Interviewer: What surface does this antibody Fv cover?

Designer: A mostly helical face of an HTH hxlR-type domain-containing protein from Peribacillus, where aromatic side chains lie among glutamates. Every structure and outcome here is computed; none of these antibodies has been made or measured.

Interviewer: The target sequence is: MKKSNCETKLDVCSNYHSTIEFIGRKWMGIIIYTLMSGPKRYHEILSAVPGISDRLLTKRLNELVNANIVNKHYLDSSTKKVEYTLTPSGIALKEVIVAIHHWIEVYEWEQNK

The starting Fv is: VH: QVQLVQSGAEVKKPGSSVKVSCKASGGTLNDYSASWVRQAPGQGLEYLGWIDPVLDVAHYNEKFKGRVTITADKSTSTAYMELSSLRSEDTAVYYCARPDDYDSGWRELDYWGQGTMVTVSS VL: DVVMTQSPLSLPVTLGQPASISCRSSQSLLDRNGNNYLYWFQQRPGQSPRRLIYKASNRYSGVPDRFSGSGSGTDFTLKISRVEAEDVGVYYCMQALHAPPTFGQGTKLEIK

Co-folded model of the target and the binder:
Amino acid sequence: MKKSNCETKLDVCSNYHSTIEFIGRKWMGIIIYTLMSGPKRYHEILSAVPGISDRLLTKRLNELVNANIVNKHYLDSSTKKVEYTLTPSGIALKEVIVAIHHWIEVYEWEQNK
Amino acid sequence: QVQLVQSGAEVKKPGSSVKVSCKASGGTLNDYSASWVRQAPGQGLEYLGWIDPVLDVAHYNEKFKGRVTITADKSTSTAYMELSSLRSEDTAVYYCARPDDYDSGWRELDYWGQGTMVTVSS
Amino acid sequence: DVVMTQSPLSLPVTLGQPASISCRSSQSLLDRNGNNYLYWFQQRPGQSPRRLIYKASNRYSGVPDRFSGSGSGTDFTLKISRVEAEDVGVYYCMQALHAPPTFGQGTKLEIK
């Protein structure tokens, strides 16, 4: 991400703003994080995010697929079994997710001195 | 599996410094915090501080009053702890530890190194 | 710093019998989300500490189910339902709500 582009190119600033709002949707970062360890079935993701409803998980996964962050793979046409993986764009978000977690740990250390 | 391998035992004189290394292996590298904990002979455990290798910032137990410096080298997946102005009370086994996952940090001491004995004697 | 007090400091136990270790903190370890940031470690003779229990009551993968943790706030307990020979060692509680993390003095478990 180029900070100077936000000041000189409106397209870049708009993309940054919309990206932050997209990643910041409830459960979005955790879903992406869960997929970083490899392909997952729907129920594996559901169990890894305790507290998310089926309806919300389905919505989040559809948003991620539509954004080309996640691939949806049909494993067996007879049963409609589905597996989710990160795209190259999704994998590229690893550094962002990791940085957020590191910032949280520093913040918690400072707040609990 | 993840292994934390520390540098060998050291014998030091009072007033000198010691630098202990901790190298991560097994595919995990610069995404994880590293914490340092010591154990004096026959005594309990004492937390020294930690480093966030992504932000490249170290945080310390104030008890050590600027005697501890914690650094990391991302190119070698190695964390370092340096303790200066050594006293006999600093004789201890020094451990590095890190969390199981990168969504965790200073609170989680999931994997421990084998320990490095530092003996301070005149 | 938060003071962690363990009792007993020495615990001789007959094989196959239960053991119980108490840990008390000078400040509450309960956060606003209902999590207790209390951890238990085992240090076998000549070894590095190893994780046993996280957030008061949760066993790490690979920890035998004879180990259990309980408690909330300032008062916590580690129990071993049936002590085995391999359980010999020193047990530490650690708080990690407040920075820096602090440890209890340790409880040395011995077989009689």
């Amino acid at each position: 991400m180029k900070k100077s582009n936000c000041e000189t190119k409106l397209d870049v600033c708009s993309n940054y703003h919309s990206t932050i709002e997209f990643i910041g949707r409830k459960w979005m970062g955790i879903i992406i994080y869960t997929l970083m360890s490899g392909p997952k079935r729907y129920h594996e993701i559901l169990s890894a995010v305790p507290g998310i409803s089926d309806r919300l998980l389905t919505k989040r996964l559809n948003e991620l697929v539509n954004a080309n962050i996640v691939n949806k793979h049909y494993l067996d046409s007879s049963t409609k079994k589905v597996e989710y993986t990160l795209t190259p764009s999704g994998i590229a978000l690893k550094e962002v997710i990791v940085a957020i977690h590191h910032w949280i740990e520093v913040y918690e250390w400072e707040q609990n001195k | 599996q993840v292994q934390l391998v520390q540098s060998g035992a050291e014998v030091k004189k009072p007033g000198s410094s010691v630098k202990v290394s901790c190298k991560a292996s097994g595919g995990t590298l610069n995404d994880y915090s590293a914490s340092w904990v010591r154990q004096a002979p026959g005594q309990g455990l004492e937390y020294l501080g930690w480093i966030d290798p992504v932000l490249d910032v170290a945080h310390y137990n104030e008890k050590f009053k600027g005697r501890v410096t914690i650094t990391a080298d991302k190119s070698t997946s190695t964390a370092y702890m340096e303790l200066s102005s050594l006293r006999s009370e600093d004789t201890a086994v020094y451990y590095c530890a890190r969390p199981d996952d990168y969504d965790s940090g200073w609170r989680e001491l999931d994997y421990w190194g084998q320990g490095t004995m530092v003996t301070v004697s005149s | 710093d938060v003071v962690m007090t363990q009792s007993p400091l020495s615990l001789p136990v007959t094989l196959g019998q239960p053991a119980s270790i108490s840990c008390r903190s000078s400040q509450s370890l309960l956060d606003r989300n209902g999590n207790n940031y209390l951890y238990w470690f085992q240090q076998r003779p000549g070894q590095s500490p190893r994780r046993l229990i996280y957030k008061a009551s949760n066993r790490y993968s690979g920890v035998p189910d004879r180990f259990s943790g309980s408690g909330s706030g300032t008062d916590f307990t580690l129990k071993i339902s049936r002590v085995e020979a391999e359980d010999v060692g020193v047990y530490y509680c650690m708080q990690a709500l407040h920075a820096p993390p602090t440890f209890g003095q340790g409880t040395k478990l011995e077989i009689k």

How do they meet?

Designer: H: and L: mark the heavy and light chains, target residues have no prefix, and numbering is sequential along each chain. CDR-H3 reaches from Tyr33 to Trp109, CDR-H2 covers His102 and Val106, and CDR-L3 meets Trp109 and Asn112. Each design is compared with the incumbent, the best so far.

Interviewer: After H:Pro53→Asn + L:Leu97→Tyr + L:Ala99→Tyr, does binding go down?

Designer: Yes, predicted binding falls sharply. The proline and leucine only graze the target, but L:Ala99 rests on Trp109 and shares a backbone hydrogen bond with Asn112. Tyrosine might crowd that spot, though there is no reliable pose to show it.

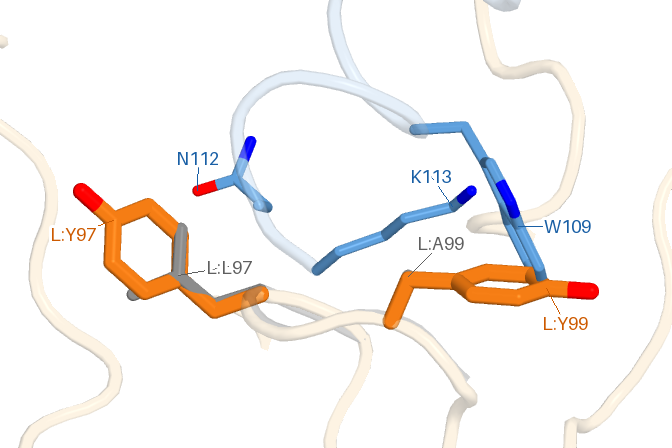
L:Ala99→Tyr and L:Leu97→Tyr are overlaid on the earlier pose near Trp109, Asn112 and Lys113, with old side chains gray, new ones orange and target residues blue. Throughout, dashed lines are the polar contacts of just the one model drawn; only those that persist from model to model count as bonds in the text.

Interviewer: Does H:Gly105→Ser improve recognition?

Designer: No, predicted recognition worsens. This CDR-H3 glycine just brushes Glu105, and the serine variant cannot be placed confidently, so the contacts leave the loss unexplained.

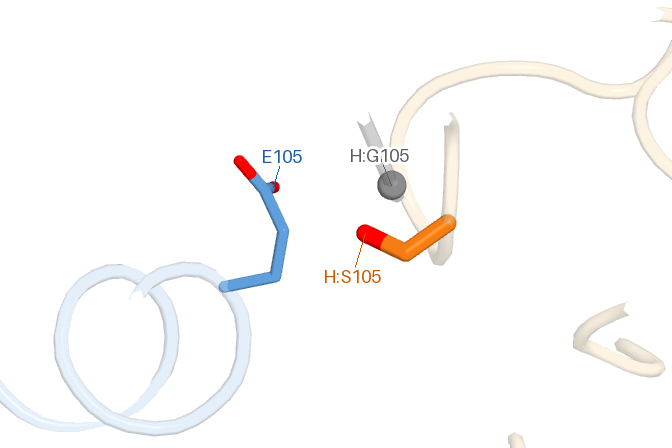
H:Gly105→Ser is shown beside Glu105.

Interviewer: Does H:Asp52→Arg + H:Trp106→Arg + L:Ala99→Leu weaken or strengthen the grip?

Designer: It greatly weakens the modelled grip. In the incumbent, H:Asp52 hydrogen-bonds to His102, while H:Trp106 lies against Glu105, Glu108 and Trp109 and bonds to the Glu105 backbone. Losing that broad ring is a plausible cost, but the new pose is uncertain and no change is isolated.

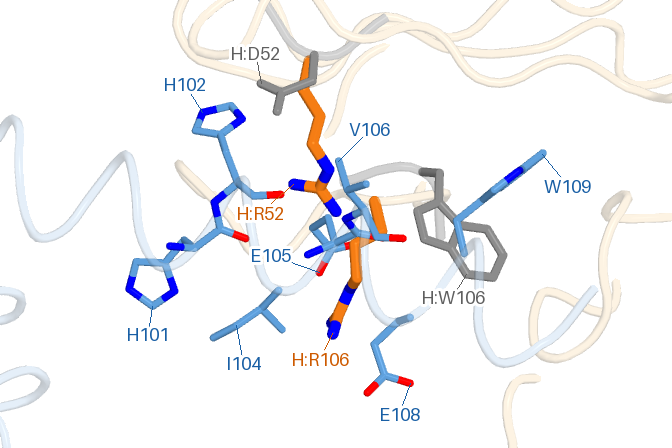
H:Trp106→Arg and H:Asp52→Arg are overlaid on the earlier pose near His102, Glu105, Glu108 and Trp109.

Interviewer: After H:Leu55→Phe + H:Asp103→Ile + H:Gly105→Ser, does binding drop?

Designer: No, predicted binding rises, and this becomes the incumbent. In CDR-H2, H:Phe55 keeps leucine's contact with His102 and adds Trp103. H:Ile103 touches Tyr33 and His101 as aspartate does, perhaps avoiding the cost of burying a charge. H:Ser105, unfavorable alone, here hydrogen-bonds to Glu105. Elsewhere, L:Arg32 gains a salt bridge to Glu108, and H:Tyr102 replaces H:Asp31 in making a backbone hydrogen bond to His102. The credit belongs to the combination.

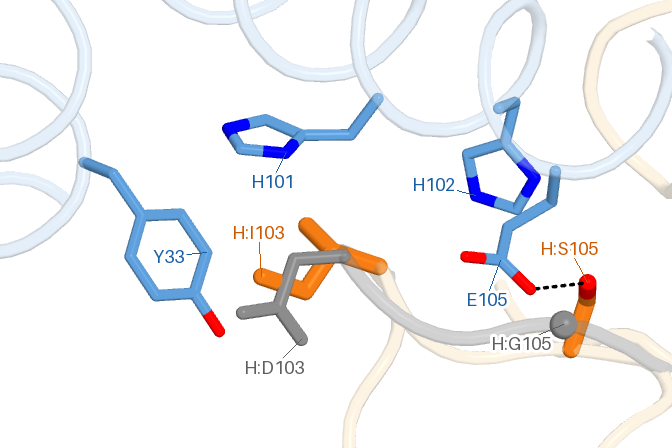
H:Asp103→Ile and H:Gly105→Ser appear with Tyr33, His101, His102 and Glu105.

Interviewer: Does H:Ser33→His + H:Arg107→Asn + L:Ala99→Ile give better recognition?

Designer: No, computed recognition is far worse, with no dependable pose. Neutral asparagine cannot replace the salt bridge from H:Arg107 to Glu108. The other changes add bulk near His102 and Trp109, so any of them could contribute.

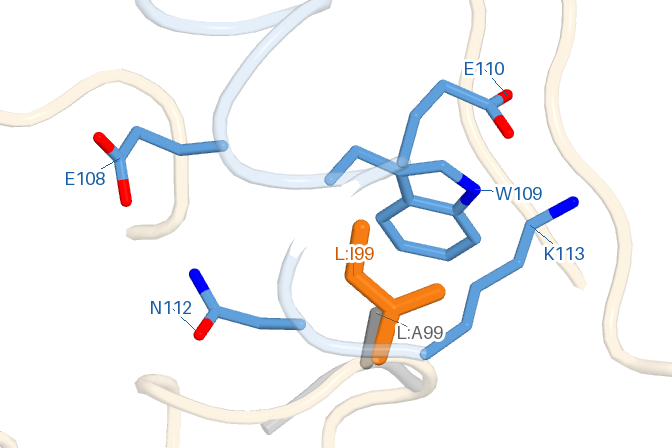
L:Ala99→Ile is overlaid on the earlier pose near Trp109, Asn112 and Lys113.

Interviewer: Does H:Asp52→Arg + H:Tyr102→Trp + L:Ala99→Phe loosen or tighten the hold?

Designer: It loosens the predicted hold. H:Tyr102 nestles against Tyr33, Met36 and Val98 in the incumbent. Larger side chains there or beside Trp109 may fit poorly, but the variant's placement is too uncertain to tell.

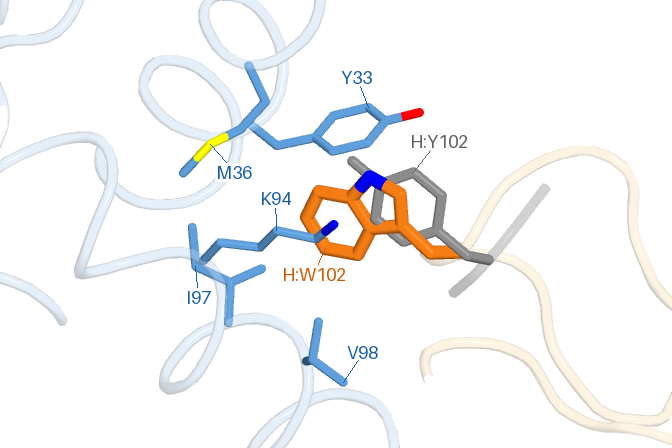
H:Tyr102→Trp is shown among Tyr33, Met36, Lys94 and Val98.

Interviewer: With H:Asp52→Arg + H:Pro53→Leu + H:Tyr102→Ile, does binding go down?

Designer: No, it is predicted to go up, and all three changes carry forward. H:Arg52 gives up aspartate's hydrogen bond to His102, stays against that ring and forms a salt bridge with Glu105. H:Ser33 also bonds to Glu105. Meanwhile, H:Leu53 loses proline's contact with His102, H:Ile102 keeps only Tyr33 and Val98, and H:Phe55 leaves Trp103. Positive charge plausibly suits this acidic stretch, although the same arginine appears in two losing combinations.

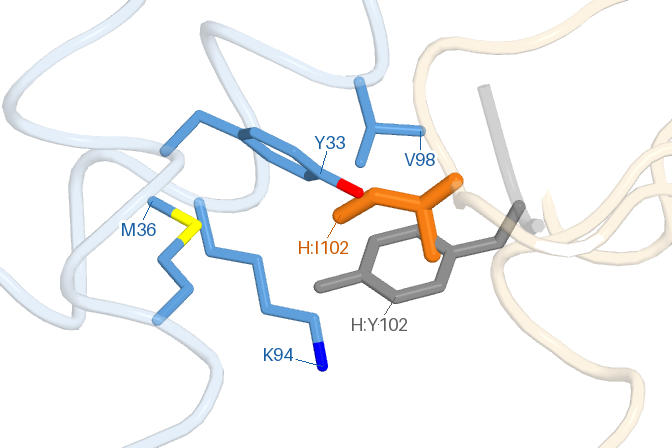
H:Tyr102→Ile is shown among Tyr33, Met36, Lys94 and Val98.

Interviewer: Does H:Ser33→Thr + H:Ile103→Pro + H:Arg107→Gln improve recognition?

Designer: No, predicted recognition deteriorates badly. Proline lacks an amide hydrogen and constrains the loop, which could disrupt the backbone bond from H:Ile103 to His101. Glutamine removes the charge facing Glu108, and threonine might disturb the bond to Glu105. Without a trustworthy pose, these remain inferences.

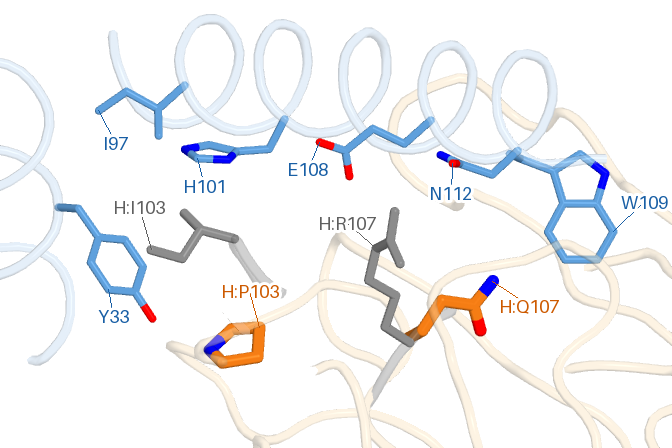
H:Ile103→Pro and H:Arg107→Gln are overlaid on the earlier pose near Tyr33, His101 and Glu108.

Interviewer: Does H:Trp106→His + L:Leu97→Thr + L:Ala99→Met weaken or strengthen the grip?

Designer: It weakens the computed grip. H:His106 hydrogen-bonds to Glu105 and still touches Trp109, but loses Glu108. L:Met99 adds packing against Asn112, which L:Thr97, like leucine, hardly reaches. The smaller ring may cost more than methionine adds.

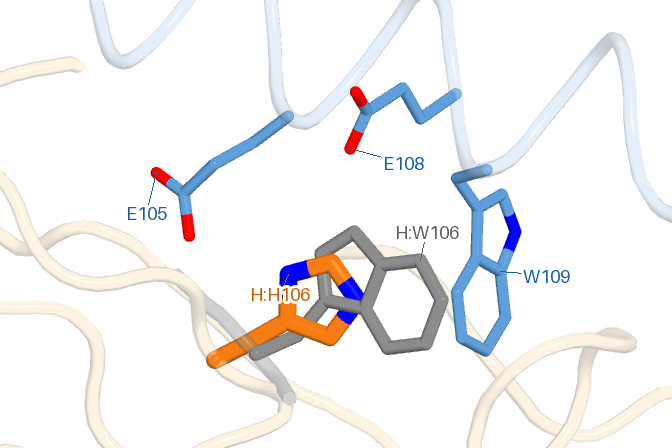
H:Trp106→His appears with Glu105, Glu108 and Trp109.

Interviewer: After H:Ile102→Tyr, does binding fall?

Designer: No, predicted binding improves, giving a new incumbent. Tyrosine retains Tyr33 and Val98 and also reaches Lys94, so its longer, flat side chain probably covers this patch better. As a lone change, it also suggests that the earlier combination wins despite its isoleucine here.

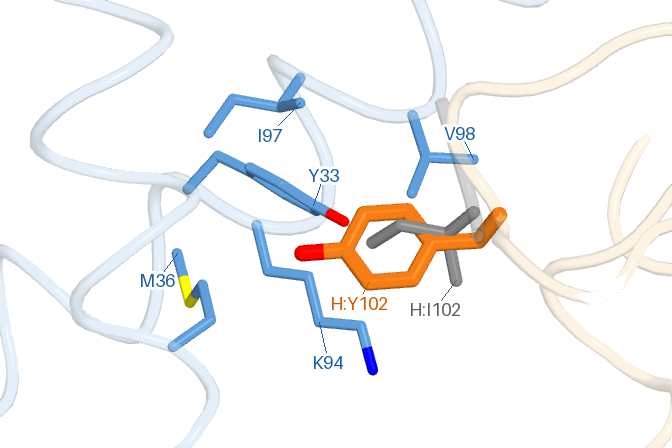
H:Ile102→Tyr is shown among Tyr33, Met36, Lys94 and Val98.

Interviewer: Does H:His59→Lys + H:Asp101→Ser + H:Tyr102→Pro confer better recognition?

Designer: No, modelled recognition is much poorer. H:Lys59 trades contact with Val106 for a salt bridge to Glu110. H:Ser101 keeps the hydrogen bond to Tyr33 but not the packing, and H:Pro102 loses Lys94 and Val98. The new charge pair apparently cannot repay the lost coverage.

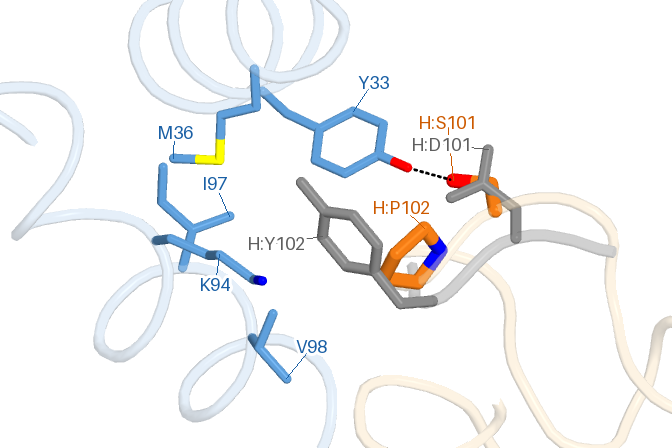
H:Tyr102→Pro and H:Asp101→Ser appear with Tyr33, Lys94 and Val98.

Interviewer: Does H:Arg52→Tyr + H:Phe55→Ser + H:Trp106→Phe loosen or tighten the hold?

Designer: It loosens the predicted hold considerably. H:Tyr52 touches Val98 and His102 but forfeits the Glu105 salt bridge. H:Ser55 scarcely meets His102, whereas phenylalanine covers it along with Val98 and Ala99. H:Phe106 loses Glu108. Each loss may contribute.

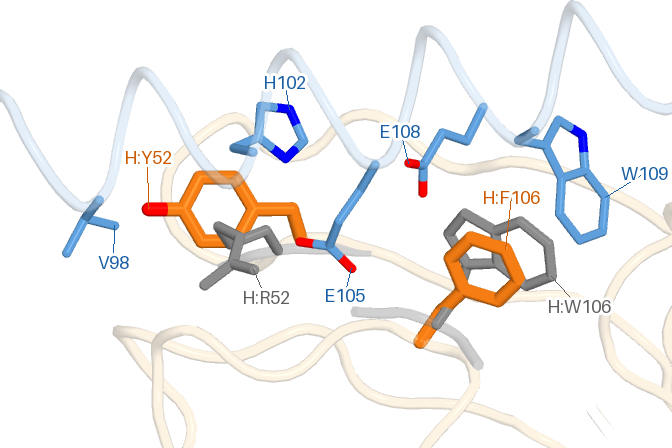
H:Trp106→Phe and H:Arg52→Tyr appear with Val98, His102, Glu105, Glu108 and Trp109.

Interviewer: After H:Asp31→Gln + H:Trp50→Thr + H:His59→Phe, does binding go down?

Designer: Yes, computed binding drops steeply. CDR-H1 loses the salt bridge from H:Asp31 to Lys94, and small threonine keeps none of H:Trp50's contacts with His102, Glu105, Val106 and Trp109. H:Phe59 retains Val106 and Trp109 and adds Glu105, seemingly too little compensation.

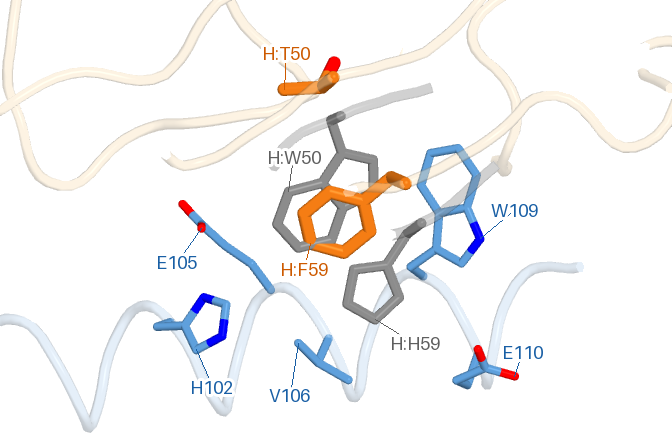
H:His59→Phe and H:Trp50→Thr appear with His102, Glu105, Val106 and Trp109.

Interviewer: Does H:Ile103→Phe improve recognition?

Designer: No, predicted recognition is far worse. Phenylalanine keeps Tyr33 and His101 and adds Gly29, Ile30 and Ile97, while H:Arg52 and H:Tyr102 gain hydrogen bonds to His101. However, H:Asp101 loses both its bond and its packing with Tyr33. The ring may displace that part of the loop, though the contacts do not fully explain so large a loss.

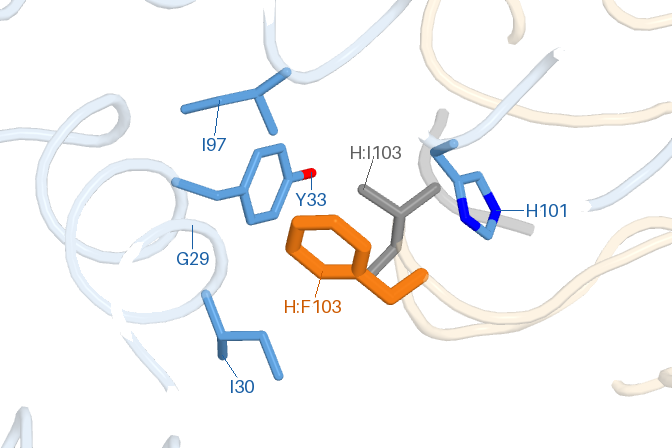
H:Ile103→Phe is shown among Gly29, Ile30, Tyr33, Ile97 and His101.

Interviewer: Which design ranks highest overall?

Designer: The one carrying H:Asp52→Arg + H:Pro53→Leu + H:Leu55→Phe + H:Asp103→Ile + H:Gly105→Ser. Its predicted binding is far better than the starting Fv's, with moderate confidence in the interface.

Its sequence is: VH: QVQLVQSGAEVKKPGSSVKVSCKASGGTLNDYSASWVRQAPGQGLEYLGWIRLVFDVAHYNEKFKGRVTITADKSTSTAYMELSSLRSEDTAVYYCARPDDYISSWRELDYWGQGTMVTVSS VL: DVVMTQSPLSLPVTLGQPASISCRSSQSLLDRNGNNYLYWFQQRPGQSPRRLIYKASNRYSGVPDRFSGSGSGTDFTLKISRVEAEDVGVYYCMQALHAPPTFGQGTKLEIK

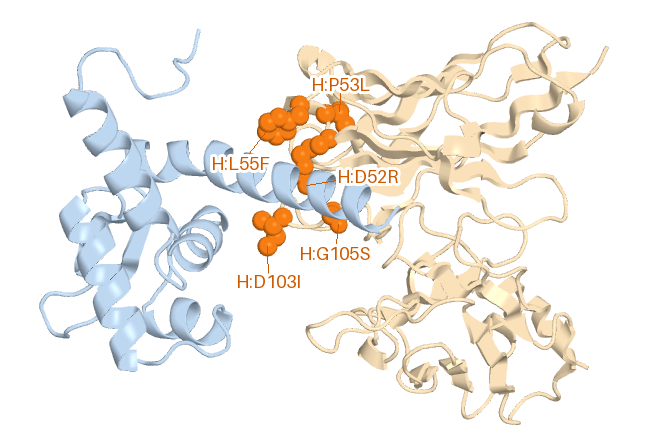
The whole final complex shows the target in pale blue, the binder in pale orange and side chains differing from the start as orange spheres.

Interviewer: What does this target want from a binder?

Designer: The predictions favor broad aromatic coverage with matching charges. That means H:Trp50 and H:Trp106 around Glu105 and Trp109, H:His59 on Val106, H:Phe55 over Val98 and His102, and H:Asp101 bonded to Tyr33. H:Arg52, H:Arg107 and H:Asp31 pair with Glu105, Glu108 and Lys94, respectively. Single changes give the clearest preferences: tyrosine over isoleucine at H:102, and isoleucine over phenylalanine at H:103.

On the weaker evidence of combined changes, the predictions favor keeping L:Ala99 small beside Trp109, and avoiding smaller replacements for either tryptophan, a neutral residue at H:107, or proline at H:102 or H:103.